# Editing an antibody against a bacterial Smr domain-containing protein

Target, the Smr domain-containing protein (residues written without a prefix): MKLKLNVYPMIPDMDEKLAEIIQKAVDNRAKIVEIAYGEAADNVKKRILNFLRKKDICKLYSRLEKTDKGWGRIYVHFRWED

Starting antibody Fv (heavy chain H: and light chain L:, each numbered sequentially): VH: EVQLVQSGAEVKKPGASVKVSCKASGYTITDYMMYWVRQAPGQGLEWIGEINPELGITNFNEKFKSRATLTVDTSTSTAYLELSSLRSEDTAVYYCARGIISGYWGQGTLVTVSS VL: DIQMTQSPSSLSASVGDRVTITCKASQNVRARVAWFQQKPGKAPKGLIRSASNLMSGVPSRFSGSGSGTDFTLTISSLQPEDFATYYCQQWNSAAITFGQGTKVEIK

A model of the two together, with the target as the first chain:
Amino acid sequence: MKLKLNVYPMIPDMDEKLAEIIQKAVDNRAKIVEIAYGEAADNVKKRILNFLRKKDICKLYSRLEKTDKGWGRIYVHFRWED
Amino acid sequence: EVQLVQSGAEVKKPGASVKVSCKASGYTITDYMMYWVRQAPGQGLEWIGEINPELGITNFNEKFKSRATLTVDTSTSTAYLELSSLRSEDTAVYYCARGIISGYWGQGTLVTVSS
Amino acid sequence: DIQMTQSPSSLSASVGDRVTITCKASQNVRARVAWFQQKPGKAPKGLIRSASNLMSGVPSRFSGSGSGTDFTLTISSLQPEDFATYYCQQWNSAAITFGQGTKVEIK
């Protein structure tokens, strides 16, 4: 399962929406969450990364993939044991 | 808001089958996996299996794999557990729960298997 | 399957006591351990969702810790409403497993 959250250009309850999509990924054994921030300012990207680096959040996923070429996205990867 | 409402208690004889329903409201049933857990009287929790309601993909505890069937009817927002070839040790309260580490559980369905 | 072993199986404690329940996994489960409270005749209630993450509405006297194979649930000051059975659960593998439970009696 792949999940998406679009925060472009900036949503007012971003931290709550980020928490919801990460929890939804855990509940559904999703492999990837795509967070699209698009052409938003660098402060939006930085806020997403700061949220994902929180101790209680970073232990939920396995790695981050960041791409700023074209439309800005952050991919949150989850690993599930068989 | 989110509610999982299960069917009523059942009494069955050994060798019969039982089908427990779990009606979801307050969310779109295809958005979350549903899993099933049981608890024999005075005993702990035992995971039975899980279903992806969108794709119908299931995963089972090996103990139940040959006897358990999980289904979802998306038109009625209802998940089902069917357990066949019942034995007295299948006497338990059966729960549905939304998601792998759920804060939303059904109220439980007592299934009693006795001769 | 990953075995989850709780200790103790039961305990008696007084209101105000600090209570610690442990859970040991048979193999590395990272921080993917949840804790549940169950009162007689009720469905389980989630307390901790990933070793230490308190679920919404859970009193702050509950805390969790651990990673890898060794996990604890702590109640810092036991209240009368904390009489219940507590279960750990690993969700690291596809085959979800629970500890056998710890019954907490108030005395």

Every structure and effect here is computed rather than measured, by comparing modelled interfaces.

## Candidate 1: H:D31L and L:S50D

In the starting design, our first incumbent, the backbone of H:Asp31 hydrogen-bonds to Asn28, and that of L:Ser50 to Lys59. The edits put leucine at the first position and aspartate at the second.

The candidate is predicted to bind worse and is dropped. It has no reliable modelled pose, so neither edit can be blamed. An acid near Lys59 sounds attractive, but complementary charges help only if the geometry allows.

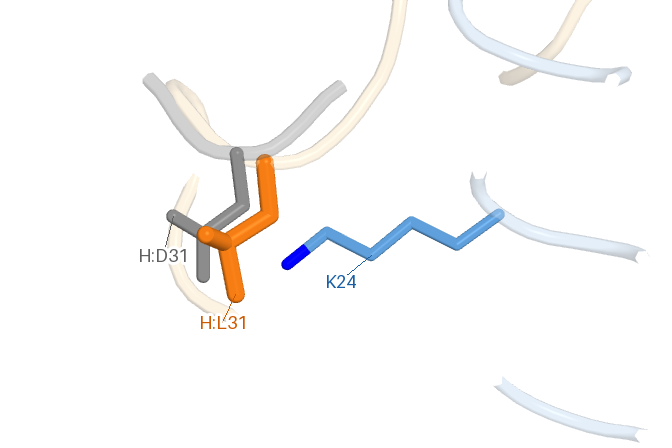
H:D31L near Lys24, laid onto the incumbent's pose, with the old side chain gray, the new one orange and target residues blue. Dashes in these pictures mark polar contacts in a single prediction; some don't hold up in repeat predictions, and the text doesn't count them.

## Candidate 2: H:Y32G and L:S50R

H:Tyr32, which lies against Lys24, Asp27 and Asn28, becomes glycine. L:Ser50, bonded to Lys59, becomes arginine.

The predicted effect is negative, and the starting design stays. The pose is uncertain, but either edit could plausibly hurt: glycine removes a broad packing surface, and arginine brings bulk and positive charge toward a lysine.

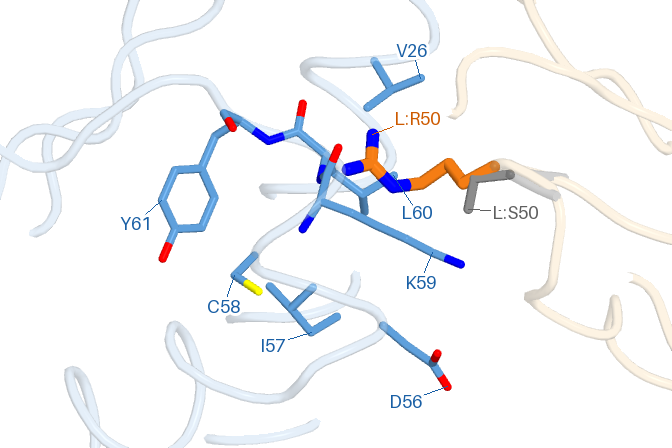
L:S50R on the incumbent's pose, with Val26, Asp56, Lys59 and Leu60 among the target residues drawn.

## Candidate 3: H:G99K, L:S50E and L:S93A

H:Gly99 only grazes Asp27, while L:Ser50 and L:Ser93 use their backbones to bond to Lys59 and Arg29, respectively.

Together, the edits are computed to be unfavorable and are discarded. No trustworthy pose emerges. Lysine may not fit where glycine sat, or position L:50 may dislike charge, though it has never been edited alone.

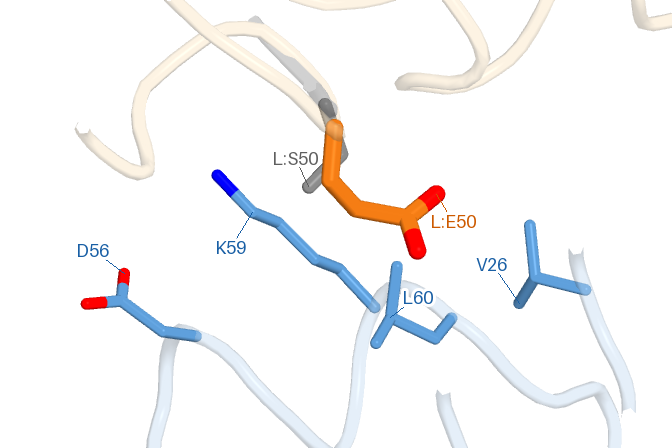
L:S50E on the incumbent's pose, near Val26, Asp56, Lys59 and Leu60.

## Candidate 4: H:E50K, H:G99P, H:I101E and L:S52N

H:Glu50 forms a salt bridge with Arg29, and H:Gly99 brushes Asp27. H:Ile101 rests on Val26, and L:Ser52 hydrogen-bonds to Lys59.

This combination is predicted to bind worse, so the incumbent holds. With no dependable pose, we can only list suspects: a positive charge facing Arg29, a proline constraining CDR-H3, and an acid against hydrophobic Val26.

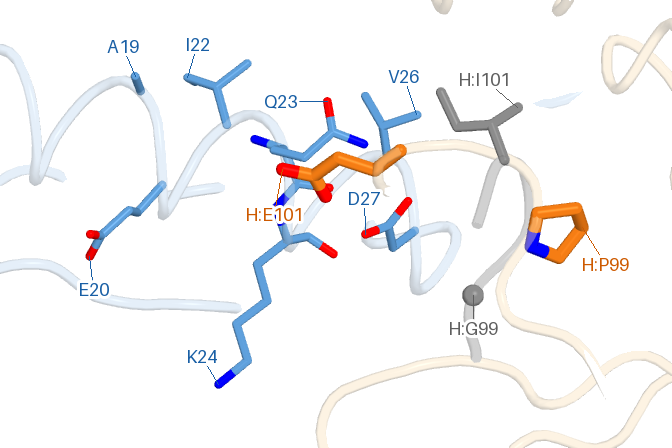
H:I101E and H:G99P on the incumbent's pose, beside target residues including Gln23, Val26 and Asp27.

## Candidate 5: H:I100A

H:Ile100, in CDR-H3, packs against Val26, Asp27 and Arg29 and shares a backbone hydrogen bond with Asp27. Alanine trims its side chain to a methyl group.

The predicted effect is negative, and isoleucine stays. The new pose is unresolved, but this edit stands alone. Since alanine could still make the backbone bond, the missing hydrophobic bulk is the likely cause.

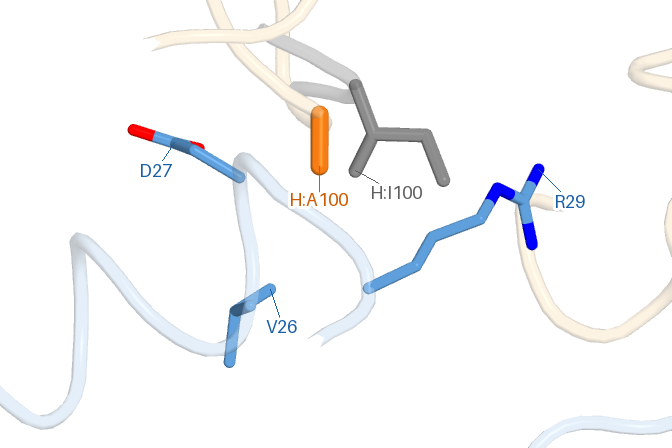
H:I100A on the incumbent's pose, with Val26, Asp27 and Arg29.

## Candidate 6: H:M33K, L:S52D, L:W91F and L:I96L

H:Met33 packs on Asn28 and bonds to it through the backbone. L:Ser52 hydrogen-bonds to Lys59, L:Trp91 lies against Val26 and Trp80, and L:Ile96 just reaches Arg29.

The candidate is predicted to bind better and becomes the incumbent. H:Lys33 keeps methionine's contacts and adds a hydrogen bond to the backbone of Asn28. L:Asp52 forms a salt bridge with Lys59, while neighboring L:Asn53 loses its bonds to Asp56 and Lys59. L:Phe91 and L:Leu96 touch what their predecessors did. The new polar contacts plausibly explain the gain, but no edit is isolated.

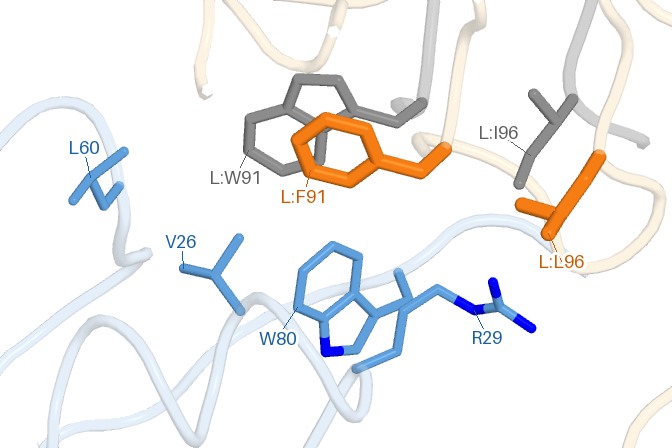
L:W91F and L:I96L with Val26, Arg29, Leu60 and Trp80.

## Candidate 7: L:S93Q

In the new incumbent, L:Ser93 of CDR-L3 sits against Glu81. Glutamine offers a longer polar side chain.

The edit is computed to be favorable and is kept. L:Gln93 bonds to Arg29 through its backbone, and its side chain reaches the backbone of Asp82. Extra length probably lets it fasten the end of the target chain.

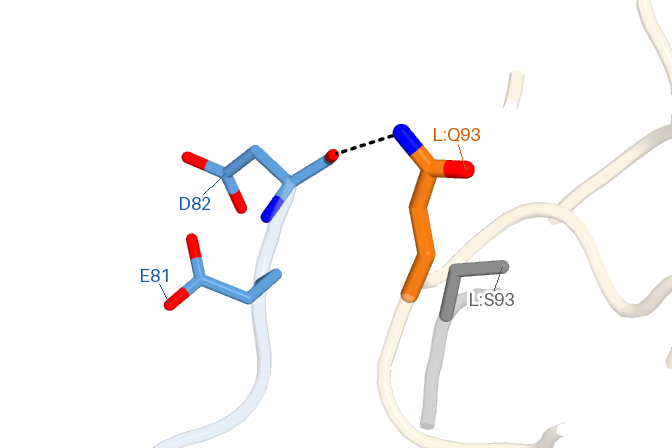
L:S93Q beside Glu81 and Asp82.

## Candidate 8: L:R32F and L:A94R

L:Arg32 packs on Trp80 and hydrogen-bonds to the backbone of Arg79. L:Ala94 touches Asp82 and makes backbone bonds to Arg29 and Glu81.

The predicted effect is positive, and both edits carry forward. L:Phe32 packs against Leu60 as well as Trp80, and L:Arg30 takes over the bond to Arg79. L:Arg94 preserves alanine's backbone bonds. An aromatic ring likely suits this hydrophobic patch better than a charged group, although the two edits cannot be separated.

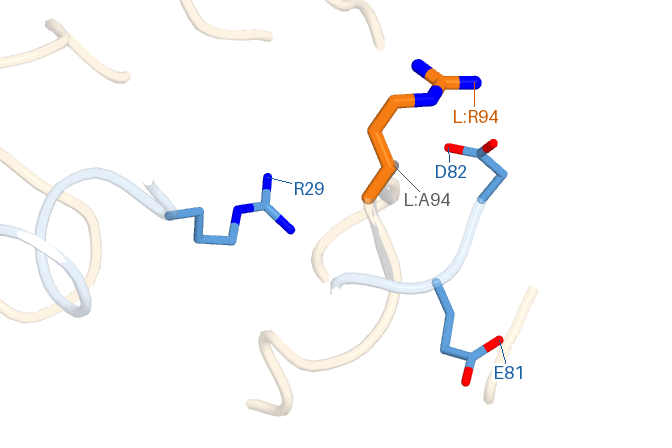
L:A94R with Arg29, Glu81 and Asp82.

## Candidate 9: H:D31I, H:Y35I and L:A31P

H:Asp31 now only skims Met1, Lys24 and Asn28. H:Tyr35 lies at the margin of Asp27, Asn28 and Arg29, and L:Ala31 packs on Lys59.

This candidate is predicted to bind far worse and is set aside. H:Ile31 packs on Lys24, but H:Ile35 has no steady contact and L:Pro31 scarcely meets Lys59. H:Lys33 loses its packing and side-chain bond at Asn28, and L:Gln93 its bond to Asp82. New contacts elsewhere, such as H:Ile100 on Asn28, apparently fail to compensate. Tyrosine may have been supporting its neighbors, or proline may distort CDR-L1.

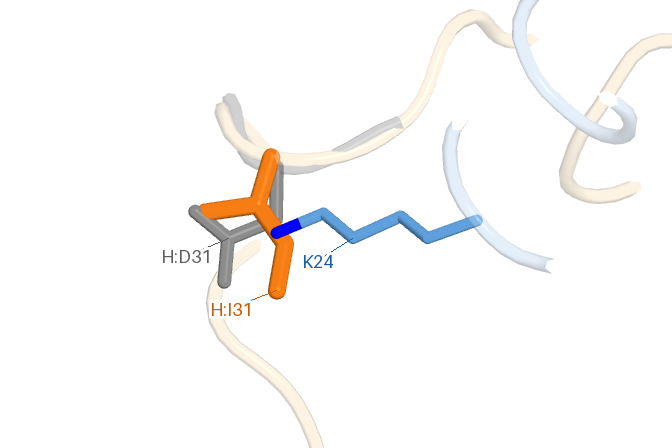
H:D31I next to Lys24.

## Candidate 10: H:D31G and L:N92R

H:Asp31, with its faint contacts to Met1, Lys24 and Asn28, becomes glycine. L:Asn92, which pairs backbone to backbone with Glu81, becomes arginine.

The pair is computed to be strongly unfavorable, and the incumbent remains. There is no reliable pose to inspect. Glycine might loosen CDR-H1, or arginine might crowd a region that already holds L:Arg30 and the target's Arg79.

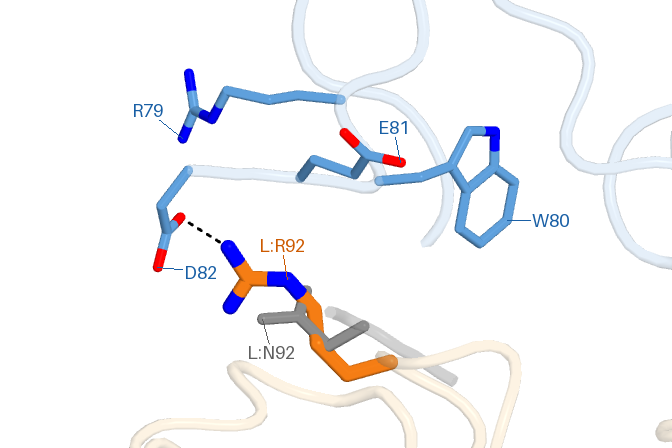
L:N92R alongside Arg79, Trp80, Glu81 and Asp82.

## Candidate 11: H:D31I, L:D52E and L:L96V

H:Asp31 sits at the edge of the interface near Lys24, L:Asp52 forms the salt bridge with Lys59, and L:Leu96 now packs on Arg29.

The predicted effect is negative, so none is kept. H:Ile31 makes the same faint contacts, L:Glu52 retains the bridge, and L:Arg94 gains packing on Asp82. The shorter L:Val96 hardly reaches Arg29, which may explain the loss. The milder outcome also suggests that H:D31I alone did not cause the large drop in candidate 9.

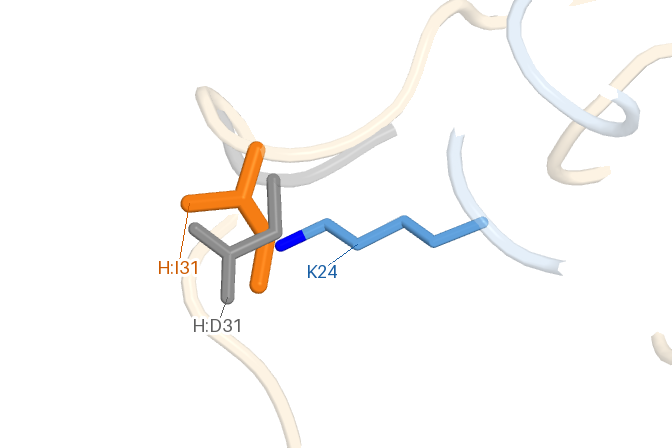
H:D31I shown with Lys24.

## Candidate 12: L:Q93S

L:Gln93 bonds to Arg29 through its backbone and to Asp82 through its side chain. This edit restores the original serine.

The candidate is predicted to bind worse, and glutamine stays. Serine keeps the Arg29 bond but loses the one to Asp82. With candidate 7, this tests the position alone in both directions and points to glutamine's reach as the advantage.

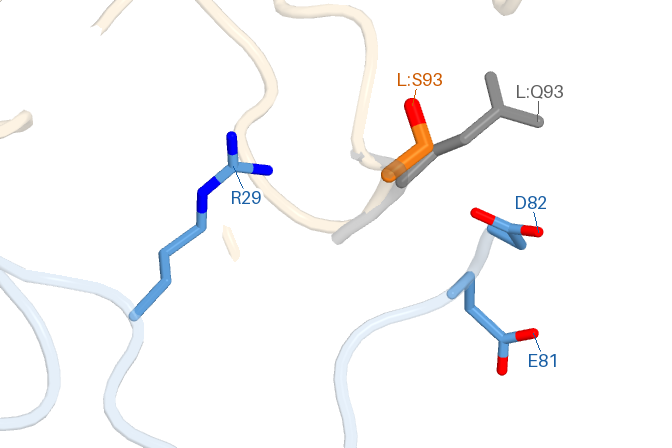
L:Q93S with Arg29, Glu81 and Asp82.

## Candidate 13: H:N52D, H:G103D and L:A31V

H:Asn52 brushes Met1, H:Gly103 has no steady contact with the target, and L:Ala31 packs on Lys59.

These edits are computed to be favorable, giving a new incumbent. Each new residue has the same contacts as the old, so the contacts do not explain the gain. Valine may cover more of the hydrocarbon stem of Lys59, but that is conjecture.

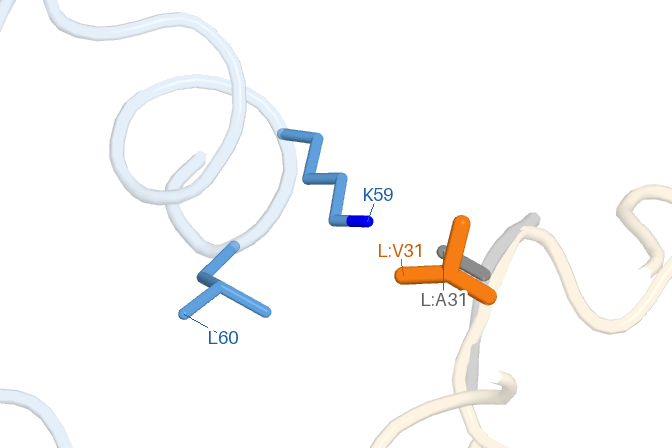
L:A31V near Lys59 and Leu60.

## Candidate 14: H:Y32L, H:D52G and L:F91Y

H:Tyr32 packs on Lys24 and Asn28, and H:Asp52 grazes Met1. L:Phe91 nestles among Val26, Arg29 and Trp80, with a backbone bond to Arg29.

The predicted effect is strongly negative, and the candidate is dropped without a dependable pose. Tyrosine's hydroxyl may lack a partner in the hydrophobic site at L:91. Losing the ring at H:32, as in candidate 2, is equally plausible.

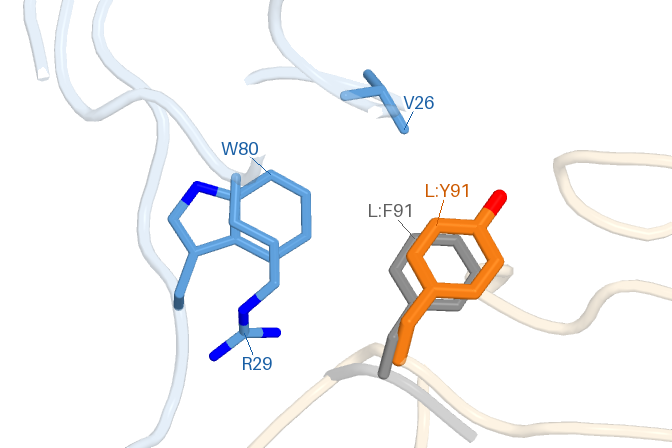
L:F91Y among Val26, Arg29 and Trp80.

## Candidate 15: L:S50N, L:R94V and L:L96I

L:Ser50 now lightly touches Val26, Lys59 and Leu60. L:Arg94 makes backbone bonds to Arg29 and Glu81 and has settled against Asp82 in a salt bridge. L:Leu96 packs on Arg29.

The candidate is predicted to bind better and takes over as incumbent. L:Asn50 packs on Leu60, L:Ile96 still meets Arg29, and H:Ile100 gains packing on Asp27. L:Val94 gives up the salt bridge but keeps the backbone bonds, suggesting that these matter more than its charge. The added packing may account for the gain, though no single edit earns the credit.

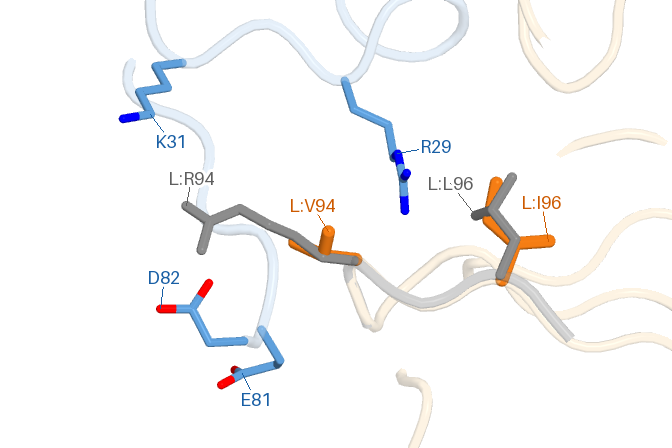
L:R94V and L:L96I with Arg29, Lys31, Glu81 and Asp82.

## Candidate 16: H:Y35F, L:F91V, L:V94H and L:I96L

H:Tyr35 skirts Asp27, Asn28 and Arg29, while L:Phe91 packs on Val26, Arg29 and Trp80. L:Val94 holds the backbone bonds to Arg29 and Glu81, and L:Ile96 rests on Arg29.

The set is computed to be unfavorable and is not adopted. L:His94 keeps the backbone bonds and adds packing on Trp80 and Asp82, L:Leu96 stays on Arg29, and H:Phe35 only brushes it. L:Val91, however, loses Val26 and hardly reaches Arg29 or Trp80. L:Arg49 also loses its bond to Gln23, and H:Asp103 comes close to the like-charged Asp27. An underfilled site at L:91 is a likely contributor.

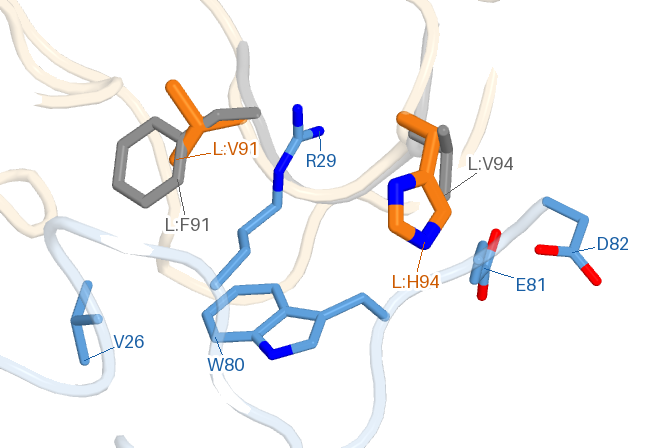
L:V94H and L:F91V with Val26, Arg29, Trp80, Glu81 and Asp82.

## The final design and what the target wants

Candidate 15 is the best overall, predicted to bind far better than the start and with a confidently modelled interface. It carries H:M33K, H:N52D, H:G103D, L:A31V, L:R32F, L:S50N, L:S52D, L:W91F, L:S93Q and L:A94V.

Final sequence: VH: EVQLVQSGAEVKKPGASVKVSCKASGYTITDYKMYWVRQAPGQGLEWIGEIDPELGITNFNEKFKSRATLTVDTSTSTAYLELSSLRSEDTAVYYCARGIISDYWGQGTLVTVSS VL: DIQMTQSPSSLSASVGDRVTITCKASQNVRVFVAWFQQKPGKAPKGLIRNADNLMSGVPSRFSGSGSGTDFTLTISSLQPEDFATYYCQQFNQVAITFGQGTKVEIK

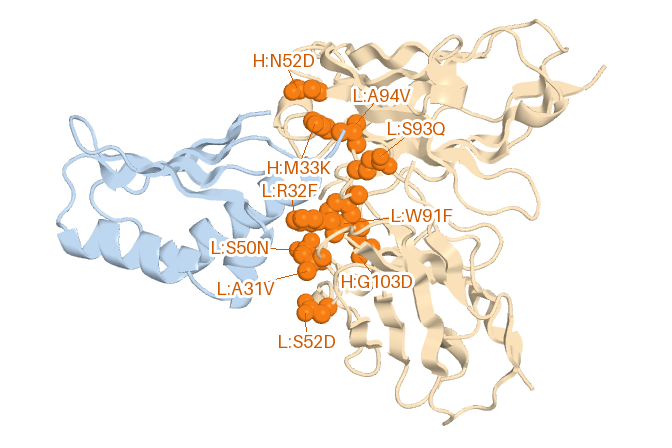
The whole final complex, with the target pale blue, the binder pale orange and side chains that differ from the start as orange spheres.

The predictions favor covering the hydrophobic patch of Val26, Leu60 and Trp80 with phenylalanines at L:32 and L:91, bordered by neutral L:Asn50. Along the helix from Gln23 to Asn28, they favor a bulky hydrophobic residue at H:100, the ring of H:Tyr32, and H:Lys33 reaching the Asn28 backbone, with L:Arg49 bonded to Gln23.

The modelled interface pairs the target's positive charges with acids: H:Glu50 with Arg29, and L:Asp52 with Lys59. Positions L:92 to L:94 hold Arg29 and Glu81 through backbone bonds. Here L:94 accepts varied side chains, while L:93 prefers glutamine, long enough to reach Asp82. Isoleucine or leucine at L:96 can pack on Arg29.

The clearest thing to avoid is trimming H:Ile100 or L:Gln93, since both were tested alone. Evidence from grouped edits is weaker, but it cautions against charge at L:50, valine or tyrosine at L:91, proline at L:31, arginine at L:92, reversing the charge of H:Glu50, and replacing H:Asp31, H:Tyr32, H:Tyr35 or H:Gly99.